Mutations in a minibinder against an NFACT RNA-binding domain

The target was an NFACT RNA-binding domain-containing protein from Acidobacteriota.

Target sequence: MKQTDYHIFRVGDWEVVVGKTALANDQLSIKTGKPKDFWFHIAGMPGSHVIARHPEHPDSCPREIRRVAAGLAAYFSKARKGGTCTVHWTTCSQVKKRPGAPAGQVVLKKFDVMKVKPLDPQALED

Starting minibinder sequence: RRRRPPRTVVVEVPWRAAFEQLRRHGGDARAAARVLADEAARRLRRRGIVVDEDDELIVKAPREPDQPDGLTDAEARDFSRVAELLIEELLRR

Co-folded model of the target and the binder:
Amino acid sequence: MKQTDYHIFRVGDWEVVVGKTALANDQLSIKTGKPKDFWFHIAGMPGSHVIARHPEHPDSCPREIRRVAAGLAAYFSKARKGGTCTVHWTTCSQVKKRPGAPAGQVVLKKFDVMKVKPLDPQALED
Amino acid sequence: RRRRPPRTVVVEVPWRAAFEQLRRHGGDARAAARVLADEAARRLRRRGIVVDEDDELIVKAPREPDQPDGLTDAEARDFSRVAELLIEELLRR
């Protein structure tokens, strides 16, 4: 996976990956993401796709990781300055690409809904 | 003024329940959300849970045994809208 197309953050043993372009979002969500990797996206508007993953592929996403990933999804969207945002999240196994769909556009078979404030990625730096 | 650490509160709403309330209210997502929020609040109170504005609320659609191949785009938008409004309504309680 080419790092110039993605922001990559490590939080404990987790890796949180944010796509920078529509094509990077497709690659991340459809090709790179494993079925149990967690997927996050701002509700109802354009924004980056965000994947949270762990080498042991746990069945649940810890609260801290969910808040980071969802917060980054809100930050890397048109809702960055709007305060509390609605974010969809699911596993990559539930994310599908329709034939011929525009880059970055996917369909979710199932998702959960949470609210989060945009997270400035500088808050993740040491 | 924070009295205890924030917690995660999960409210399960089957897609069928959300769509049934939308149908009953002529597509009015806020009216549907208010009914679902009242039901959710009652269930939470029986468990001793009163939602605080600092709590993380998650609306979860439980997996159903006969679930079809996902929602249409319109259904997904409707569920997302009802879930968003449900969270807002719960925080007003």

All structures and binding outcomes described here were predicted by computation, and none was measured in an experiment.

The first design changed Glu88 to Asp in the binder's third helix, and was predicted to improve binding greatly over the starting sequence. Both acids formed a salt bridge with target Lys115, while a backbone hydrogen bond from binder Ala61 to target Lys110 disappeared. Aspartate is one methylene shorter and may have held the charge in place with less flexibility, although the contacts alone did not explain so large a gain. This design became the reference, the best so far and the basis for further mutations.

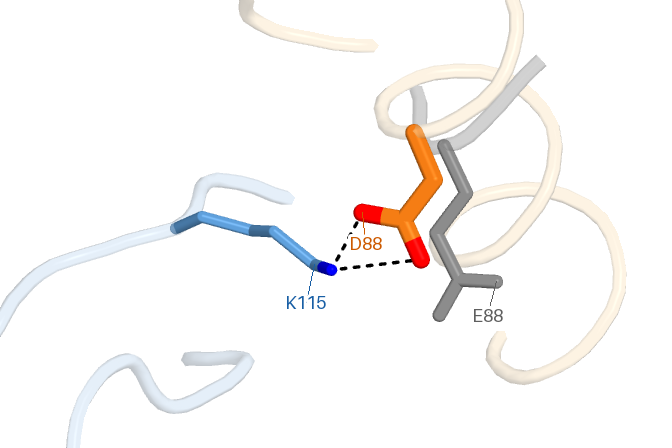
Glu88 to Asp beside target Lys115, with the old side chain in gray, the new one in orange and target residues in blue. These views use one predicted model apiece and draw its polar contacts as dashes; a bond that most other predictions lack is treated as absent in the text.

Ala83 to Val, in the same helix, was expected to reduce affinity sharply. Either residue rested against target Val113, but with valine, binder Glu56 lost its contacts with target Arg67, and binder Ala76 came away from target Phe111. The branched side chain was probably too bulky for a closely fitted spot. Ala83 was kept.

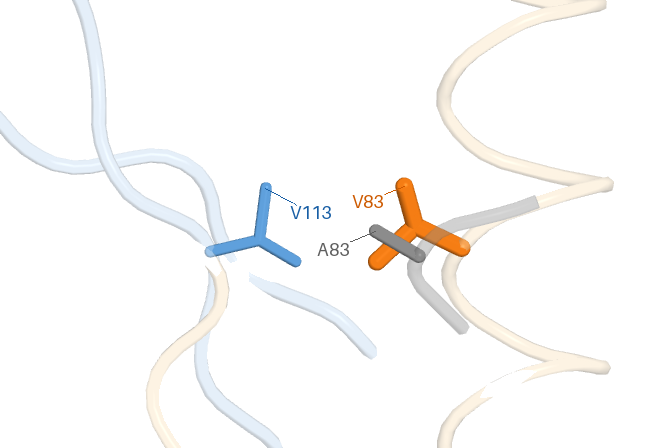
Ala83 to Val beside target Val113.

Changing Arg7 to Gln in the binder's first strand left predicted binding about the same. Neither side chain made a lasting contact with the target, and the reference stood.

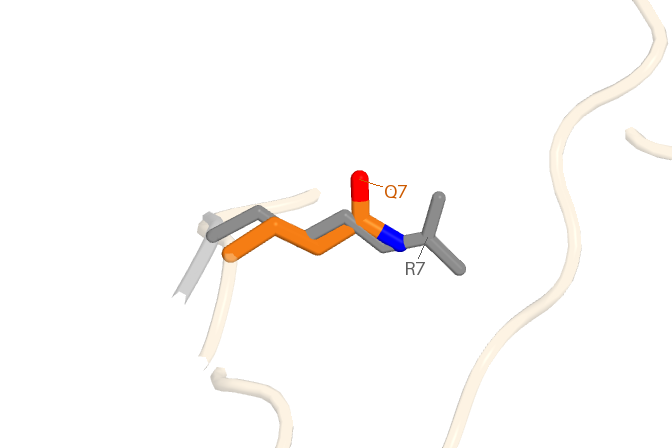
Arg7 to Gln, with no target residue close enough to be drawn.

The next design, Glu84 to Ser in the third helix, was predicted to improve binding. Glutamate had hydrogen-bonded to target Thr86 and lain against both Thr86 and Lys115. Serine preserved the Thr86 contacts and added hydrogen bonding to Lys115, including a bond involving the backbone, while binder Ile87 gained contact with target Val113. A small hydroxyl side chain may have let the helix settle closer to the target's strands. The reference now carried Ser84 and Asp88.

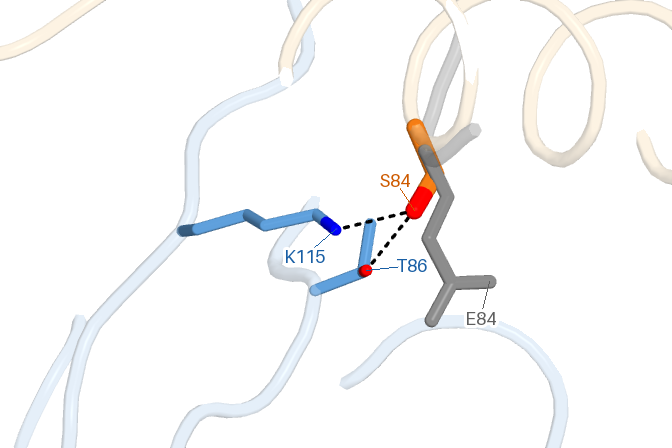
Glu84 to Ser beside target Thr86 and Lys115.

With Arg7 to Met, expected affinity was essentially unchanged. Methionine found no steady partner on the target, so charged, polar and hydrophobic residues all appeared acceptable here. Arg7 remained.

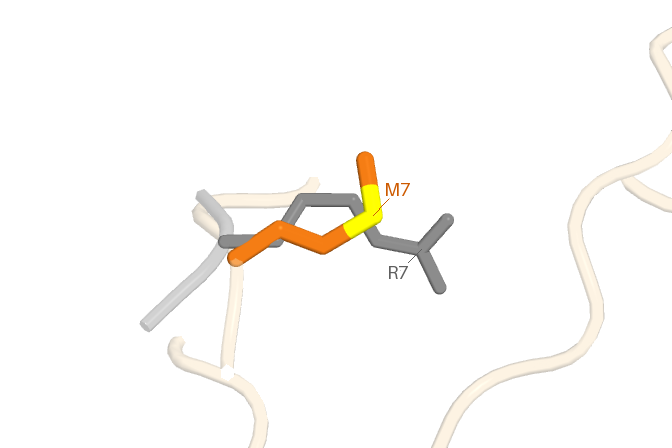
Arg7 to Met, with no target residue in drawing range.

Ala41 to Val, in the binder's second helix, had little effect on predicted binding and was not adopted. Neither residue engaged the target, in contrast to position 83, where the same substitution had fallen within the interface.

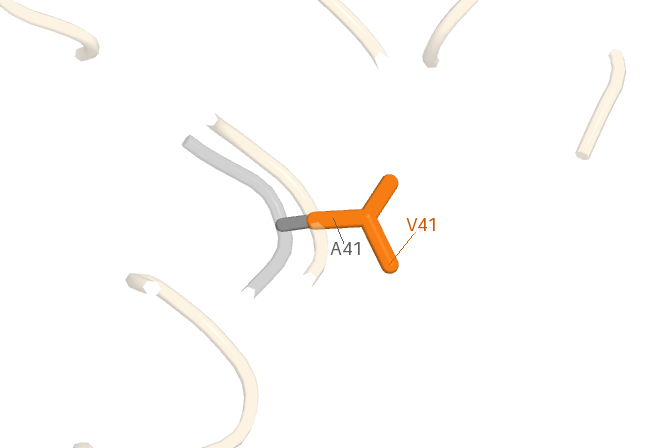
Ala41 to Val, with no target residue near enough to show.

Mutating Ala61 to Gly, in the loop after the binder's second strand, made no appreciable difference to expected affinity. Alanine had only grazed target Lys110, Phe111 and Asp112. Glycine made a backbone hydrogen bond to Asp112, but binder Lys60 lost its salt bridge to that same residue. The gain and loss may have cancelled, and the reference kept Ala61.

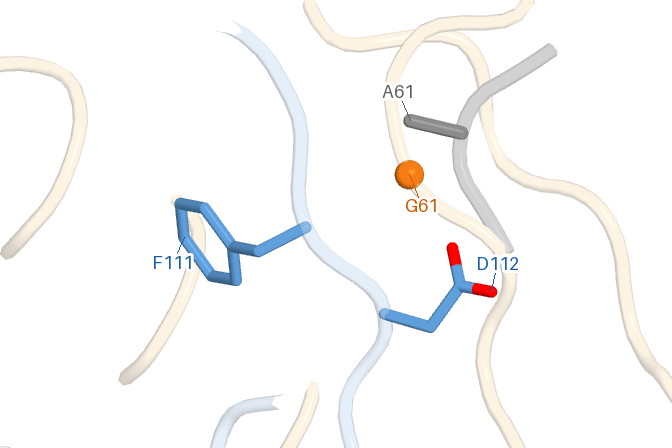
Ala61 to Gly beside target Phe111 and Asp112.

Asp69 to Tyr, further along that loop, was predicted to leave binding much as it was. Aspartate had formed a salt bridge with target Lys109, and tyrosine made no stable contact in its place. Salt bridges between flexible, water-exposed groups often contribute little, which may have been the case here. The mutation was not carried forward.

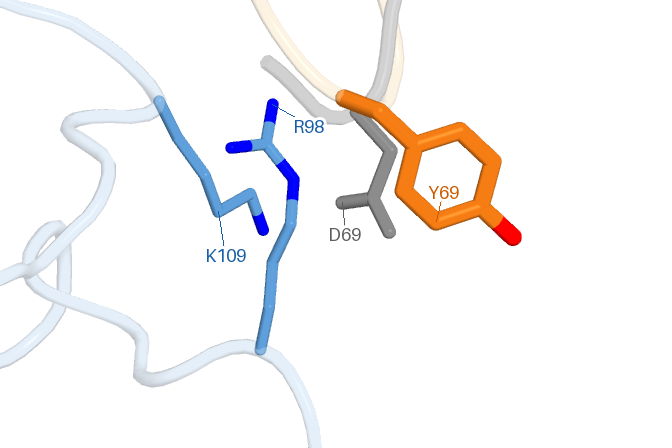
Asp69 to Tyr beside target Arg98 and Lys109.

Two binder loop mutations, Glu53 to Pro and Arg63 to Glu, were together expected to enhance affinity. Position 53 had no steady target contact before or after. Binder Arg63 had none either, and the glutamate replacing it only brushed target Lys110. Nearby, however, binder Glu64 gained a salt bridge to Lys110, and binder Lys60 no longer sat close to that like charge. Binder Pro68 also gained a backbone hydrogen bond to target Lys109, and binder Ser80 came against target Phe111.

A more acidic loop plausibly suited the two target lysines, while proline may have stiffened its own loop. Neither mutation was tried alone, so the credit could not be divided. Both entered the reference, joining Ser84 and Asp88.

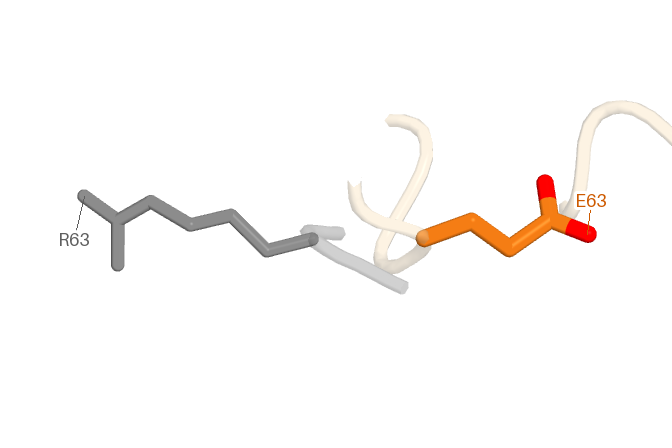
Arg63 to Glu in the binder, with no target residue close enough to be drawn.

Combining Lys60 to Gly in the second strand with Ser84 to Asn in the third helix was predicted to impair binding severely. Lysine had lain against target Asp112 and formed a salt bridge with it, whereas glycine scarcely reached Phe111 or Asp112. Asparagine still hydrogen-bonded to target Thr86 and Lys115, but lacked serine's close packing and the backbone bond. The binder shifted on the target, losing the contacts of its Trp15 and Glu64 with target Lys110 and of its Thr8 with target Arg63. A more flexible strand, a larger residue at 84, or both could have been responsible. Neither mutation was kept.

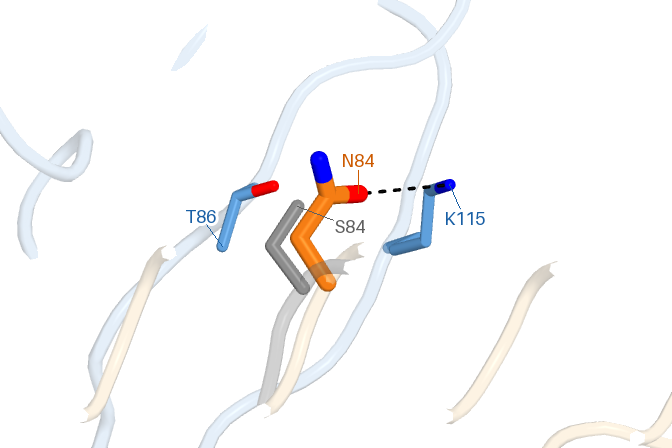
Ser84 to Asn beside target Thr86 and Lys115.

Expected affinity fell when Asp73 to Met and Ser80 to Lys were made together in the third helix. Methionine gave up the salt bridge to target Arg98 and made only glancing contact with target Gln105 and Val107. Lysine still lay against target His88 and Phe111, but lost serine's hydrogen bond to His88. Each mutation thus removed a polar interaction, and either might have accounted for the decline. The reference was retained.

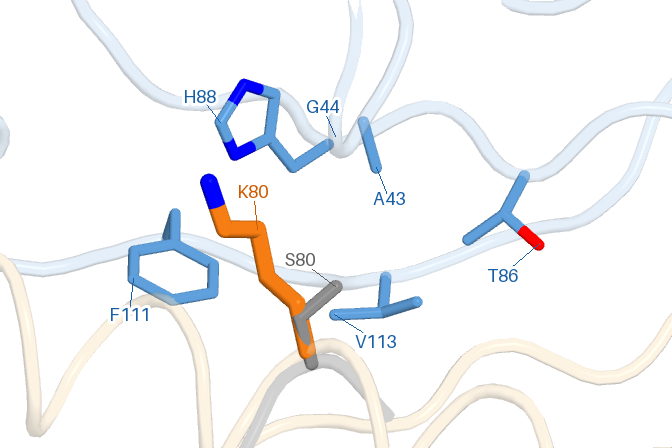
Ser80 to Lys among target residues including His88, Phe111 and Val113.

Ala41 to Val paired with the loop mutation Pro62 to Ile was predicted to impair binding. Position 41 again made no steady contact, and isoleucine lost proline's faint contact with target Lys110. Binder Glu64 lost its salt bridge to Lys110, binder Lys60 moved near that like charge, and binder Thr8 lost its hydrogen bond to target Arg63. Binder Phe79 did gain contact with target Val113. Since Ala41 to Val had been neutral earlier, suspicion fell on the loop mutation, and the pair was set aside.

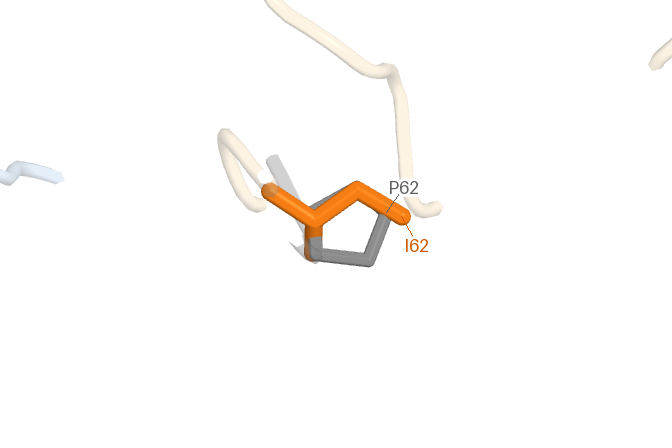
Pro62 to Ile in the double mutant, with no target residue in drawing range.

On its own, Pro62 to Ile was expected to reduce affinity greatly. The binder could not be placed reliably on the target, so no new contacts could be read. Proline had hardly touched target Lys110, which suggested that its value lay in restraining the backbone and shaping the loop. Why the loss was milder alongside Val41 was unclear. Pro62 stayed.

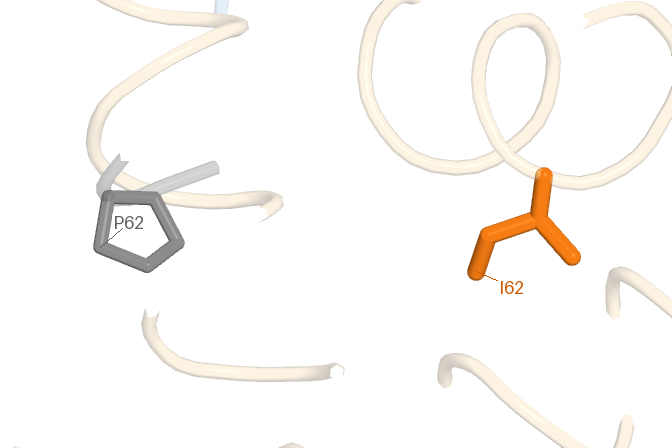
Pro62 to Ile, with the variant laid onto the earlier design's pose and no target residue close enough to be drawn.

A large loss of predicted binding followed Glu56 to Arg in the binder's second strand. Glutamate had formed salt bridges with Arg63, Arg66 and Arg67 on a target helix. Arginine made only marginal contact with target Arg67 and Met114, and the binder moved, breaking the salt bridges of its Lys60 and Glu64 and separating its Ser80 from target Phe111. Putting a positive charge before this arginine cluster most likely turned attraction into repulsion. Glu56 was retained.

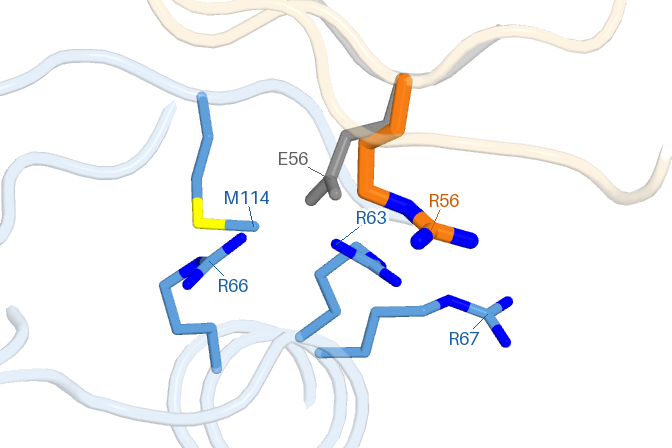
Glu56 to Arg beside target Arg63, Arg66, Arg67 and Met114.

Leu91 to Tyr, near the end of the third helix, left expected affinity about level. Neither residue had a steady target contact. Elsewhere, binder Ala61 gained a backbone hydrogen bond to target Asp112 and binder Lys60 approached target Lys110, while the links from binder Thr8 to target Arg63 and binder Glu64 to target Lys110 disappeared. Those two links were therefore probably not decisive by themselves. The reference did not change.

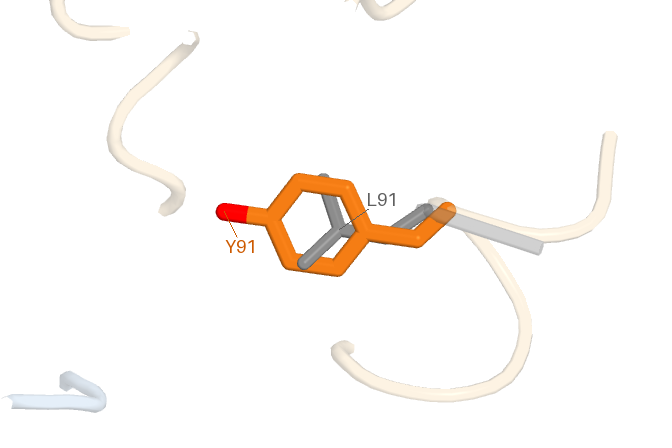
Leu91 to Tyr, with no target residue near enough to show.

Ala41 to Val, made alone on the current reference, was predicted neither to improve nor to impair binding appreciably. The position still had no steady target contact, although binder Lys60 drew nearer to target Lys110. This supported attributing the earlier double mutant's loss to Pro62 to Ile. Ala41 remained.

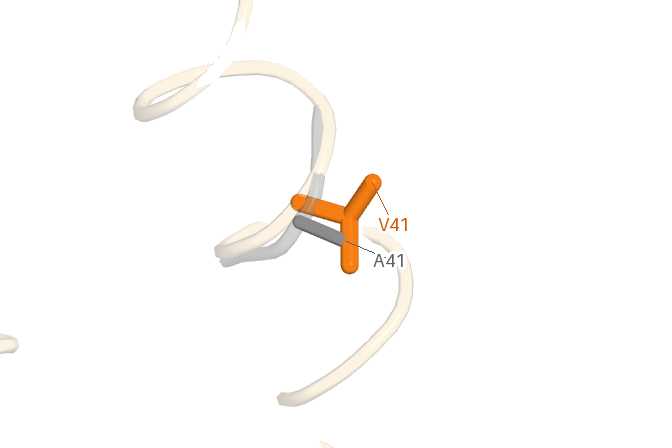
Ala41 to Val on the updated reference, with no target residue in drawing range.

For Gln21 to Glu, in the binder's first helix, expected affinity hardly moved. Neither residue engaged the target, so the added negative charge had no basic partner. The mutation was not adopted.

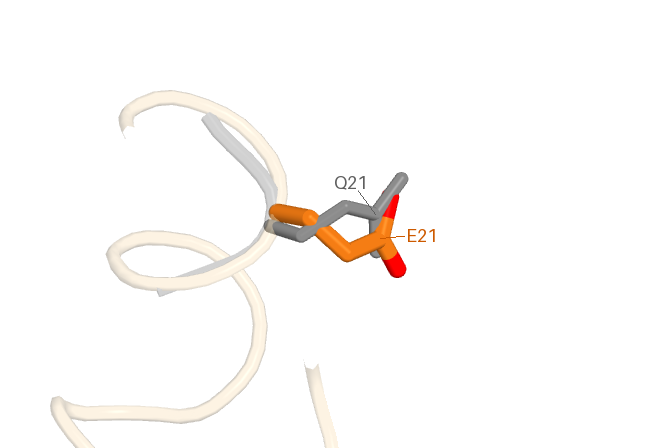
Gln21 to Glu, with no target residue close enough to be drawn.

Phe79 to Tyr, in the third helix, gave much the same predicted binding as the reference. Both rings lay against target Phe111, and the added hydroxyl made no new bond to the target. The shared aromatic ring apparently supplied the useful contact, and Phe79 was kept.

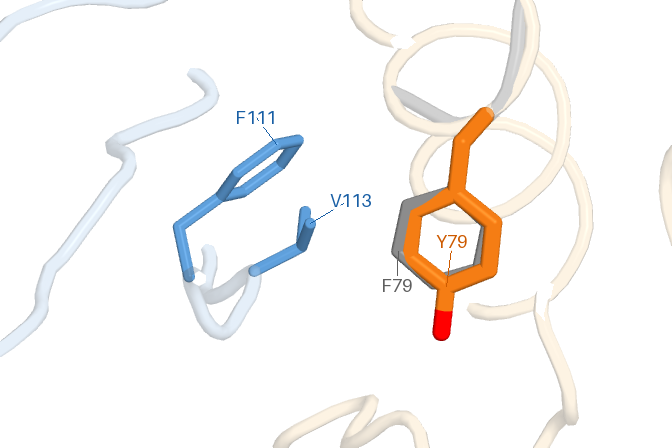
Phe79 to Tyr beside target Phe111 and Val113.

Changing Leu57 to Tyr in the second strand was not expected to alter affinity noticeably. Both residues only skimmed target Val113, Met114 and Lys115, and binder Ile87 lost its contact with Val113. The larger side chain seemed to be tolerated without adding useful packing, and it was not carried forward.

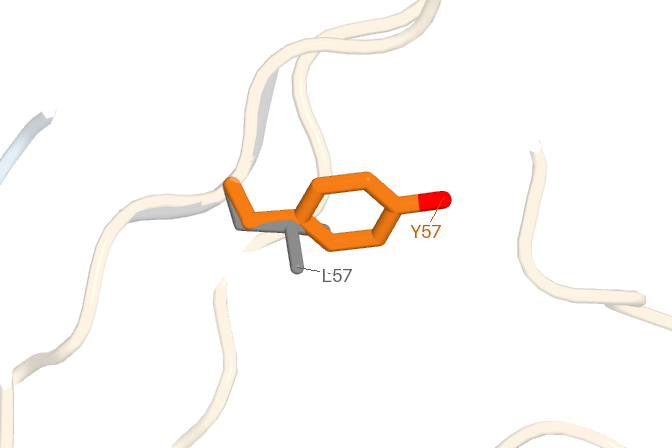
Leu57 to Tyr beside target Val113, Met114 and Lys115.

The best design overall carried Glu53 to Pro, Arg63 to Glu, Glu84 to Ser and Glu88 to Asp. It was predicted to bind far better than the starting minibinder, and its interface was modelled with confidence.

Final minibinder sequence: RRRRPPRTVVVEVPWRAAFEQLRRHGGDARAAARVLADEAARRLRRRGIVVDPDDELIVKAPEEPDQPDGLTDAEARDFSRVASLLIDELLRR

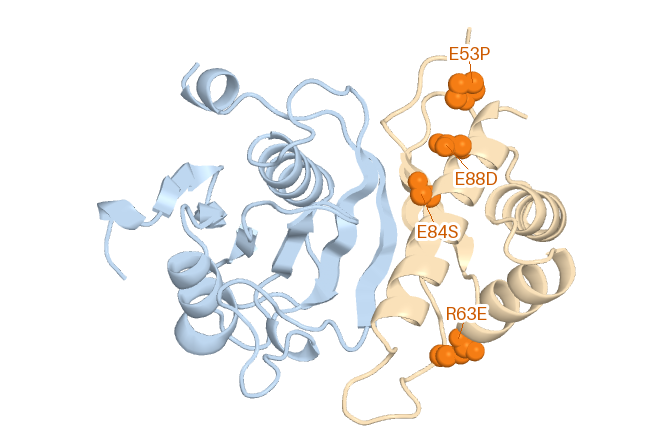
The final complex, with the target in pale blue, the binder in pale orange and the side chains that differ from the start as orange spheres.

The predictions favored a binder that placed a strand and a helix against the target strand running from Lys110 to Lys115. On the binder's strand, Val59 made a backbone hydrogen bond with target Val113, Ile58 lay against target Arg66, Trp89 and Asp112, and Lys60 paired with target Asp112. On the helix, binder Ala76 and an aromatic ring at 79 covered target Phe111, while Ile87 covered target Val113, Met114 and Lys115. Small side chains suited the closest approach: alanine at 83 against target Val113, serine at 84 by target Thr86 and Lys115 and, less certainly, serine at 80 by target His88.

Around this core, the predictions favored acids facing the target's basic residues. The clearest cases were binder Glu56 at the cluster of target Arg63, Arg66 and Arg67, and aspartate in preference to glutamate at binder position 88 opposite target Lys115. Support for Asp73 at target Arg98, and for an acidic loop near target Lys110, came from paired mutations and was less direct.

The changes to avoid, by these predictions, were a positive charge at binder position 56, added bulk at 83 and loss of the proline at 62. Removing Lys60 or Asp73 and enlarging Ser80 or Ser84 were disfavored in the pairs tried. The substitutions at binder positions 7, 21, 41, 57, 61, 69 and 91 made little difference to predicted binding.